The binder covered a patch of a STAS-like domain-containing protein from a Spirochaetota bacterium, where a long, partly hydrophobic loop ran beside several helices and a shorter loop, with charged side chains scattered among them.

Target sequence: MVIEIKKLATSVVVTRKSTDLFTRYVGKLLFQKIQEKLKHLAEHEVVIIDFDGIRSVDASFVDECIVPLLELSQTNAFPFYIKLVNITDNVEYIVNQVIGMTHDQKRYIVMTDRLCKNGCHALGSISEMEKDIIEYCVINKQATSADIASFMHVSEAEAQDSLLRLYEIRAVRKIHDDTVFQAI

Starting binder, a 63-residue miniprotein: MDERDFFFRFFNPEDFKEEIREAIKDFDYTKAVLKGSGQPKSILEYMEEYLEALKELFEEFLE

Co-folded model of the target and the binder:
Amino acid sequence: MVIEIKKLATSVVVTRKSTDLFTRYVGKLLFQKIQEKLKHLAEHEVVIIDFDGIRSVDASFVDECIVPLLELSQTNAFPFYIKLVNITDNVEYIVNQVIGMTHDQKRYIVMTDRLCKNGCHALGSISEMEKDIIEYCVINKQATSADIASFMHVSEAEAQDSLLRLYEIRAVRKIHDDTVFQAI
Amino acid sequence: MDERDFFFRFFNPEDFKEEIREAIKDFDYTKAVLKGSGQPKSILEYMEEYLEALKELFEEFLE
């Protein structure tokens, strides 16, 4: 599923400045429109949020649109995954700052289509070990616990725990109860 | 919800004034998020443009 967020924004933002997604009001309305599209979501689907034509967002927008989407991806009856594409440096910076903050003891990571300034194809509060695992998955398309154990020089049990934690925050995909984790 | 419901919200002068006040609060939050880092300064310029555009739109819908 691909959601062209600028296309949704033209029905929400009245000003001729629809290239900027600013305010909690805009964030709430766009989240509602995205939720309507998610009614047709398949289990394990990657929801691509396409920021083409968006030059900036503010922190309040991210709080009311992006953070609730990430929460929904973790709490939904079946798993789905979120990936941001075509983000500007401004969007990258604000999203990273906001989702990297503590949210009532919850942690969020969002996947991206490019290497960001934090050295990862993801934004948020990400440990160095988690960055290494994410980048391994991006390069190799998939990983097993044995692959990560060999790559990181850790036990298979430790590798499995790390991969499962990344799956629980929807930073890697696990389709079945198998040993293979996939890049988003 | 269609385009008319969105425009209806902006035809009420009190709702417009509240939107401007809320945007100012939201931008104060964003400024706090930007503090103490090598962030893009262009975001502050875009926020000022946005506020100016809202105020211009508000004036168009006043008597």
């Amino acid at each position: 599923m691909v959601i062209e967020i600028k296309k949704l924004a033209t029905s929400v933002v009245v000003t001729r400045k629809s290239t900027d997604l600013f305010t909690r009001y805009v964030g709430k309305l766009l989240f509602q429109k995205i939720q309507e599209k998610l009614k047709h979501l398949a289990e394990h689907e990657v929801v691509i949020i396409d920021f083409d034509g968006i030059r900036s967002v503010d922190a309040s927008f991210v709080d009311e649109c992006i953070v609730p989407l990430l929460e929904l991806s973790q709490t939904n009856a079946f798993p789905f995954y979120i990936k941001l594409v075509n983000i500007t440096d401004n969007v990258e910076y604000i999203v990273n700052q906001v989702i990297g903050m503590t949210h009532d003891q919850k942690r969020y990571i969002v996947m991206t289509d490019r290497l960001c300034k934090n050295g990862c194809h993801a934004l948020g509060s990400i440990s160095e070990m988690e960055k290494d695992i994410i980048e391994y998955c991006v390069i190799n398309k998939q990983a097993t616990s044995a692959d990560i154990a060999s790559f990181m020089h850790v036990s298979e049990a430790e590798a499995q725990d790390s991969l499962l934690r990344l799956y629980e925050i929807r930073a890697v995909r696990k389709i079945h109860d198998d040993t293979v984790f996939q890049a988003i | 919800m269609d385009e008319r419901d969105f425009f209806f919200r902006f035809f009420n002068p009190e709702d417009f004034k509240e939107e401007i006040r809320e945007a100012i609060k939201d931008f104060d939050y964003t400024k706090a998020v930007l503090k103490g880092s090598g962030q893009p300064k262009s975001i502050l310029e875009y926020m000022e443009e946005y506020l100016e555009a809202l105020k211009e739109l508000f004036e168009e819908f006043l008597e």

All structures and outcomes here came from computed predictions of the interface, and no affinity was measured. Each mutant was made from, and compared with, the best binder so far, called the baseline.

The first mutant, Arg9Gly with Tyr29Leu and Met47Leu, was predicted to bind far worse, with no reliable pose. Binder Tyr29 had lain against the target's Ala59 and Ser60 and hydrogen bonded to Asp63, a bond leucine cannot make. Met47 had touched the target's Phe22, while Arg9 had no steady partner. Losing the tyrosine was a plausible cause, though glycine could also have loosened the first helix.

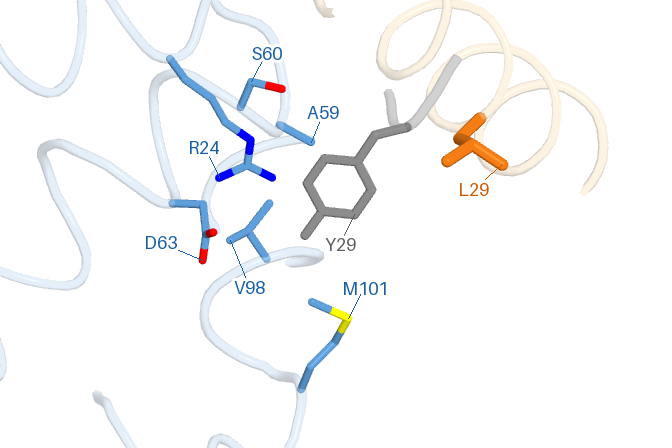
Tyr29Leu near the target's Ala59, Ser60 and Asp63, with the old side chain gray, the new one orange and target residues blue. The close-ups each come from a single predicted structure, whose polar contacts are dashed; some don't hold up in repeat predictions, and the text doesn't count them.

Phe10Glu with Glu49Tyr made predicted binding much weaker and left the placement uncertain. Binder Phe10 had no regular contact, but Glu49 had formed salt bridges with the target's Lys17 and Arg55. Removing that charge probably cost more than was gained by relieving repulsion from the target's nearby Asp20.

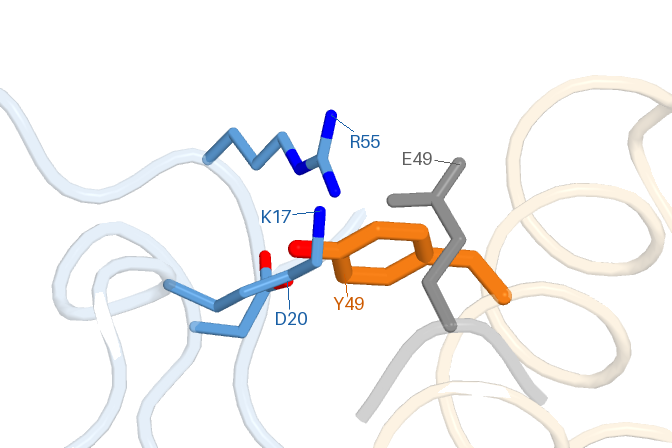
Glu49Tyr, laid onto the earlier pose, with the target's Lys17, Asp20 and Arg55.

Arg4Lys, Phe6Tyr and Phe10Tyr together left predicted binding about the same. None of the old residues had engaged the target consistently. Binder Tyr10 now rested against the target's Val14 and Tyr6 grazed Val13, but these contacts brought no net benefit, and the starting binder remained the baseline.

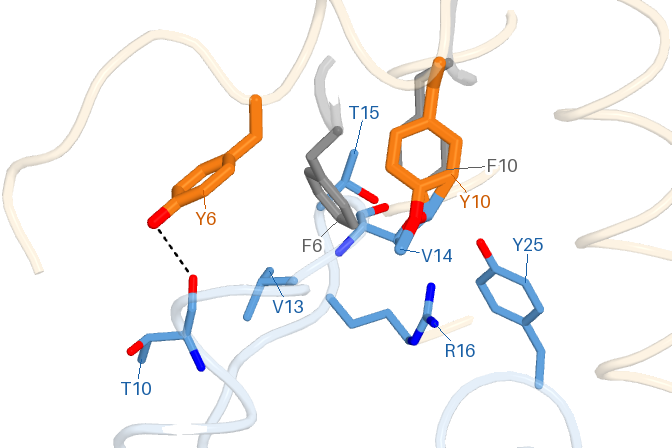
Phe6Tyr and Phe10Tyr near the target's Val13 and Val14, with the old binder laid onto the new pose.

Predicted binding fell sharply with Tyr46Asn and Tyr50Glu, and no dependable pose emerged. Both binder tyrosines had bordered the target's Phe22, with Tyr46 also reaching Arg55 and Ser56, and Tyr50 reaching Thr23. Smaller, polar replacements presumably stripped away much of the cover around that hydrophobic ring.

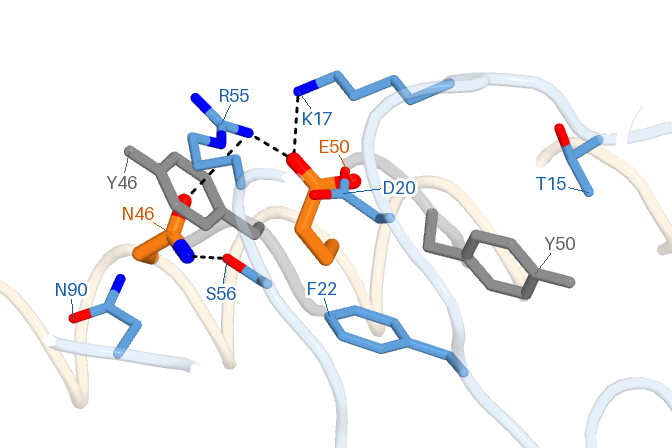
Tyr46Asn and Tyr50Glu around the target's Asp20, Phe22, Arg55 and Ser56.

The Ser37Pro and Tyr46Phe mutant was predicted to bind much worse and could not be placed with confidence. Phenylalanine kept the ring at binder position 46 but lacked a polar group to offer the target's Arg55 and Ser56. Ser37 had no stable contact, although proline could have reshaped its loop, so the blame could not be assigned.

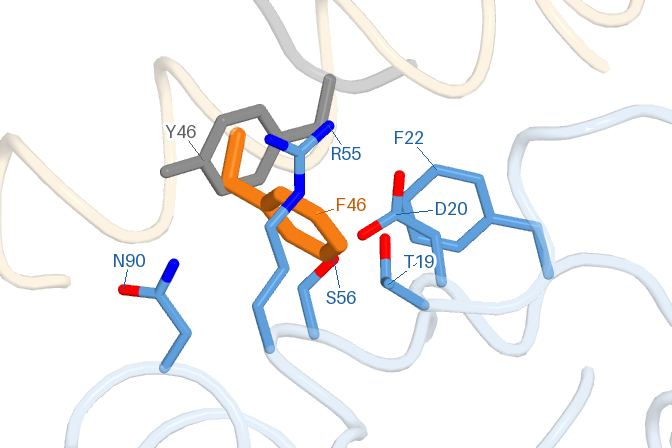
Tyr46Phe, laid onto the earlier pose, beside the target's Phe22, Arg55 and Ser56.

With Val33Phe and Ser42Ala, predicted binding was far weaker and the pose unresolved. Binder Val33 had sat against the target's Ala59 and Gln97, where a rigid ring may have been too bulky. Alanine also removed the hydroxyl through which binder Ser42 had hydrogen bonded to the target's Asn90.

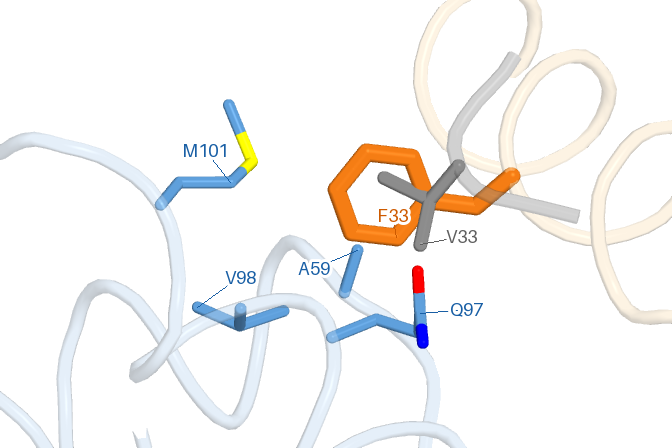
Val33Phe among the target's Ala59, Gln97, Val98 and Met101.

Asp5Gly, Val33Leu and Tyr46His gave stronger predicted binding. Binder His46 kept the tyrosine's contact with the target's Phe22 and Arg55, reached Asp20, and hydrogen bonded to Arg55 and Ser56. A compact ring with polar nitrogens seemed to suit this boundary between greasy and polar surface, which could also explain why asparagine and phenylalanine had fared poorly. Leu33 traded the valine's contacts for a backbone hydrogen bond to the target's Tyr93, and position 5 stayed out of contact. Elsewhere, binder Leu54 gained the target's Val14, while Leu34 lost Ile94. No change was tested alone, and all three entered the baseline.

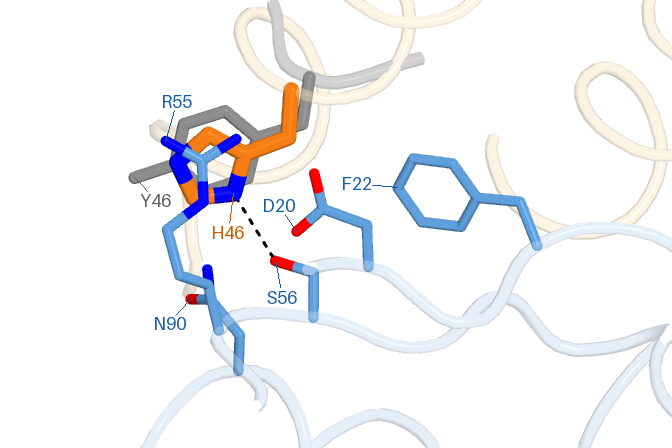
Tyr46His with the target's Asp20, Phe22, Arg55 and Ser56.

The next mutant, Glu3Phe with Phe6His and Ile43Leu, was predicted to bind better. Binder Phe6, by then lying against the target's Val12 and Val14, gave way to a histidine that touched and hydrogen bonded to Tyr25. Leu43 met the target's Phe22 and Ile94 as isoleucine had, perhaps with a better shape. Position 3 had no steady partner before or after, and Leu33 lost its backbone bond. The source of the gain was unclear, but all three changes were carried forward.

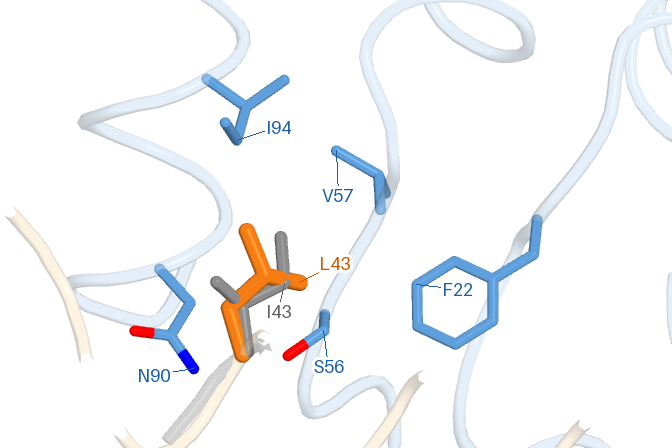
Ile43Leu beside the target's Phe22 and Ile94.

Thr30Glu, Leu43Tyr and Glu60His weakened predicted binding greatly, leaving no trustworthy pose. Binder Thr30 had nestled against the target's Asp58 and hydrogen bonded to the backbone of Ala59, so glutamate probably brought like charges together. Tyrosine may have overfilled the space by the target's Phe22 and Ile94, and binder Glu60 gave up a salt bridge with the target's Arg16.

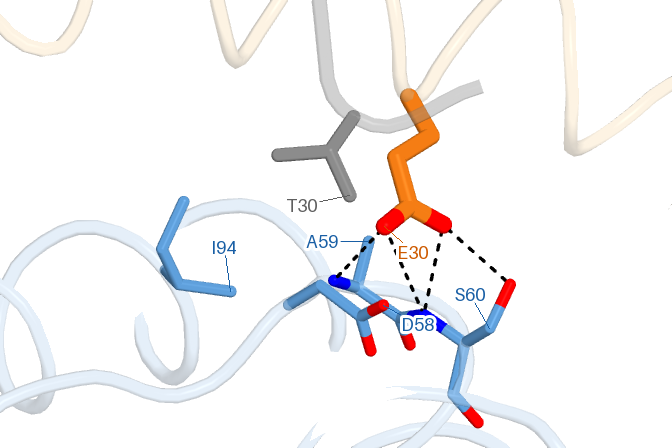
Thr30Glu next to the target's Asp58, Ala59 and Ser60.

A mutant carrying Glu19Phe, Thr30Tyr and Leu34Phe was predicted to bind far worse, without a settled position on the target. Binder Glu19 had only brushed the target's Tyr25, whereas Leu34 had leaned on Tyr93. Thr30 was the likelier trouble spot, since tyrosine would put its hydroxyl much too far out to copy the threonine's bond to the target's Ala59.

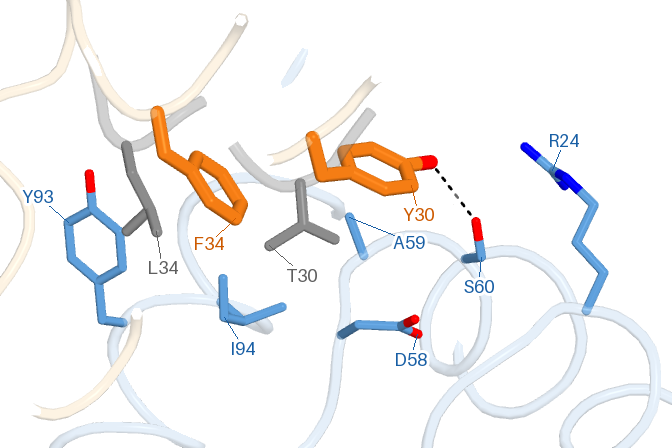
Thr30Tyr and Leu34Phe near the target's Asp58, Ala59 and Tyr93.

Predicted binding became stronger with Phe8Ile and Glu19Tyr. Where glutamate had hardly reached the target, binder Tyr19 lay across its Val14, Thr23 and Tyr25 and hydrogen bonded to Thr23. Binder Tyr50 lost contact with Thr23, while Glu49 regained its salt bridge with the target's Lys17. Position 8 had no steady contact either way, so the tyrosine, offering both a broad ring and a hydroxyl, was the more likely contributor. This mutant became the baseline.

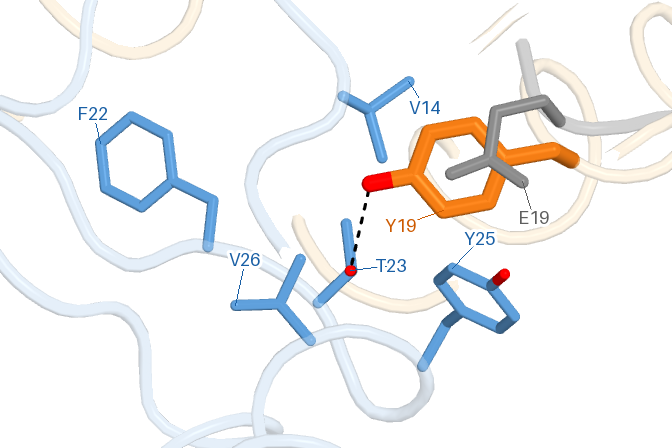
Glu19Tyr with the target's Val14, Thr23 and Tyr25.

Leu34Ala, Gln39Pro and Leu43Val made little difference to predicted binding and were not kept. Binder Ala34 still met the target's Tyr93, and Pro39 skimmed Tyr93 and Ile94. The shorter Val43 touched the target's Asn90 instead of Phe22 and Ile94. Binder His46 added contact with the target's Ser56, while Thr30 lost Asp58.

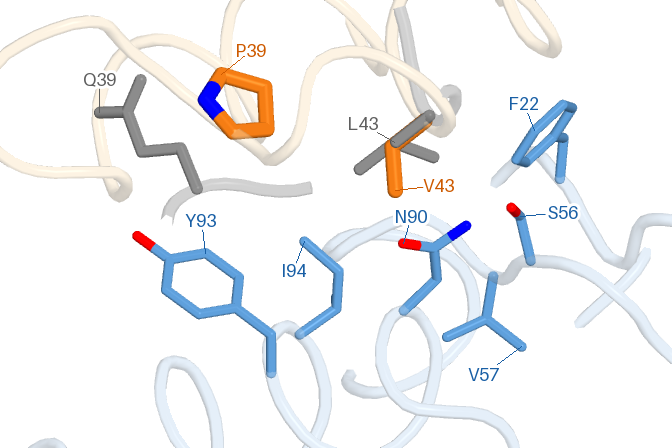
Leu43Val and Gln39Pro near the target's Phe22, Asn90, Tyr93 and Ile94.

For His6Lys with Gln39Pro, predicted binding was essentially unchanged. In this baseline, binder His6 only grazed the target's Val13 and Val14, and lysine just reached Thr10. Proline lost the glutamine's faint contact with the target's Tyr93. Both positions appeared peripheral here, and small shifts around binder Thr30 and Leu34 brought no advantage.

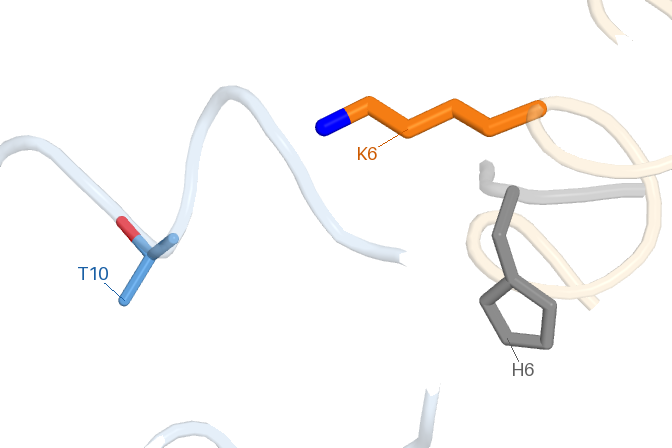
His6Lys near the target's Thr10, with the old binder laid onto the new pose.

Thr30Ile, Leu33Met and Glu60Tyr were predicted to bind much worse, and no convincing pose remained. Isoleucine kept the branching of binder Thr30 but lacked its hydroxyl. Like glutamate and tyrosine, it could not supply a short polar group beside the target's Ala59. The mutant also altered Leu33, which now rested on the target's Met101, and removed the salt bridge to Arg16, so threonine's importance remained an inference.

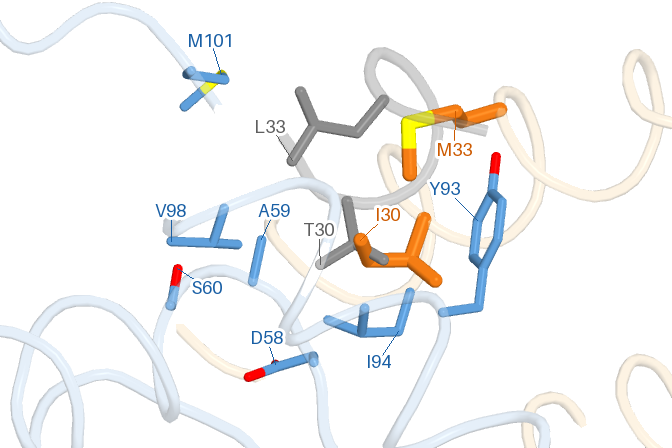
Thr30Ile and Leu33Met with the target's Asp58, Ala59 and Met101.

Predicted binding held roughly level with Gly36Asn, Ser37Pro and Gln39Pro, so the baseline stood. In this binder loop, position 36 stayed out of contact, Pro37 newly brushed the target's Tyr93, and Pro39 met that ring more fully than glutamine had. Tolerance of Pro37 here hinted that Tyr46Phe had caused the earlier loss, although the backgrounds differed.

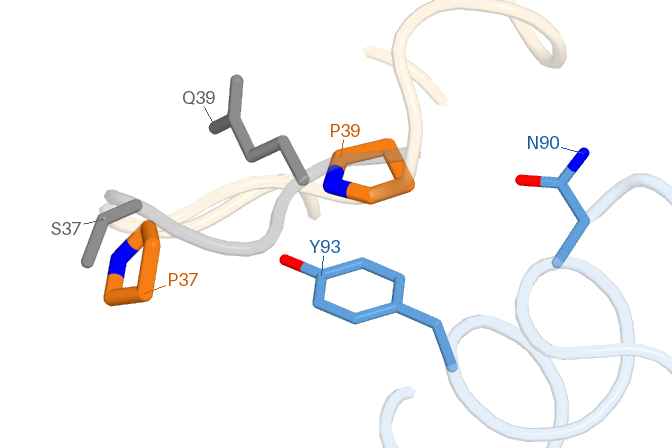
Ser37Pro and Gln39Pro near the target's Asn90 and Tyr93.

Leu34Ala with Leu43Val gave far weaker predicted binding. Binder Ala34 kept only a glancing contact with the target's Tyr93, and Val43 again left Phe22 and Ile94 for Asn90. New contacts from binder Ser37 and Gln39 to Tyr93, and from His46 to Ser56, did not compensate. The same pair had been tolerated alongside Gln39Pro, so proline apparently offset the loss of hydrophobic bulk, though the contacts did not show clearly how.

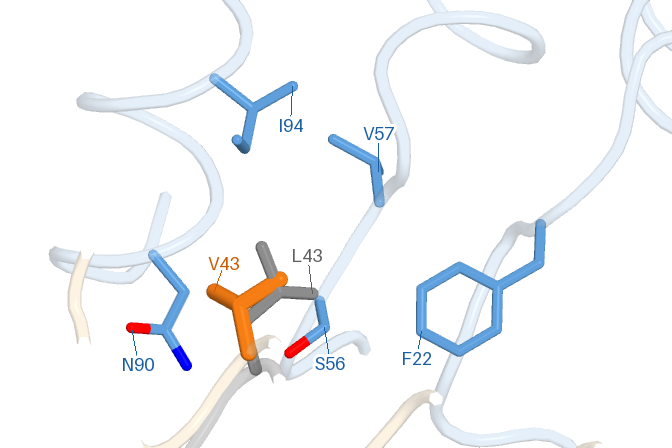
Leu43Val among the target's Phe22, Asn90 and Ile94.

The best design overall was the baseline established by Phe8Ile and Glu19Tyr, which also carried Glu3Phe, Asp5Gly, Phe6His, Val33Leu, Ile43Leu and Tyr46His. It was predicted to bind far better than the starting binder, with a confidently modelled interface.

Final sequence: MDFRGHFIRFFNPEDFKEYIREAIKDFDYTKALLKGSGQPKSLLEHMEEYLEALKELFEEFLE

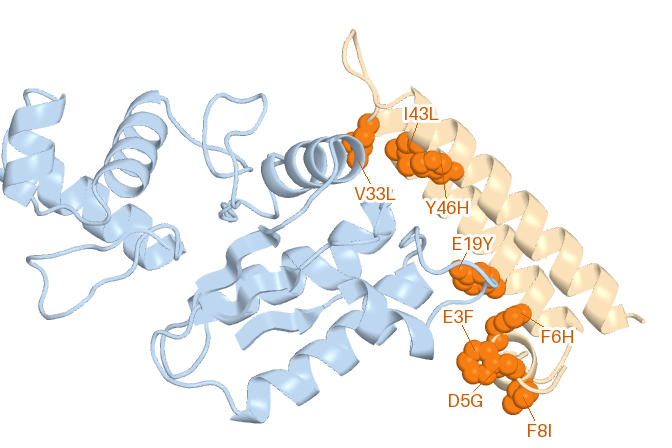
The whole final complex, with the target pale blue, the binder pale orange and side chains that differ from the start as orange spheres.

Taken together, the predictions favored a hydrophobic cover over the target's Phe22, built from binder Phe27, Leu43, Met47 and Tyr50, with a small polar ring, His46, at its edge by Arg55 and Ser56. They favored tyrosine at binder position 19 against the target's Val14, Thr23 and Tyr25, and leucines at 33 and 34 against Met101 and Tyr93. Hydroxyls at binder Tyr29, Thr30 and Ser42 suited the target's Asp63, Ala59 backbone and Asn90. Acidic side chains answered the target's positive charges, with binder Asp26 (never varied) facing Arg24, Glu49 facing Lys17 and Arg55, and Glu60 facing Arg16.

Since changes always came in groups, the warnings were tentative. The predictions argued against removing those hydroxyls or the acids at 49 and 60, putting large rings at binder positions 30, 33 or 43, placing an acid beside the target's Asp58, or shrinking Leu34 and Leu43 together without Pro39. Binder position 6 and loop positions 36, 37 and 39 left the most room for variation.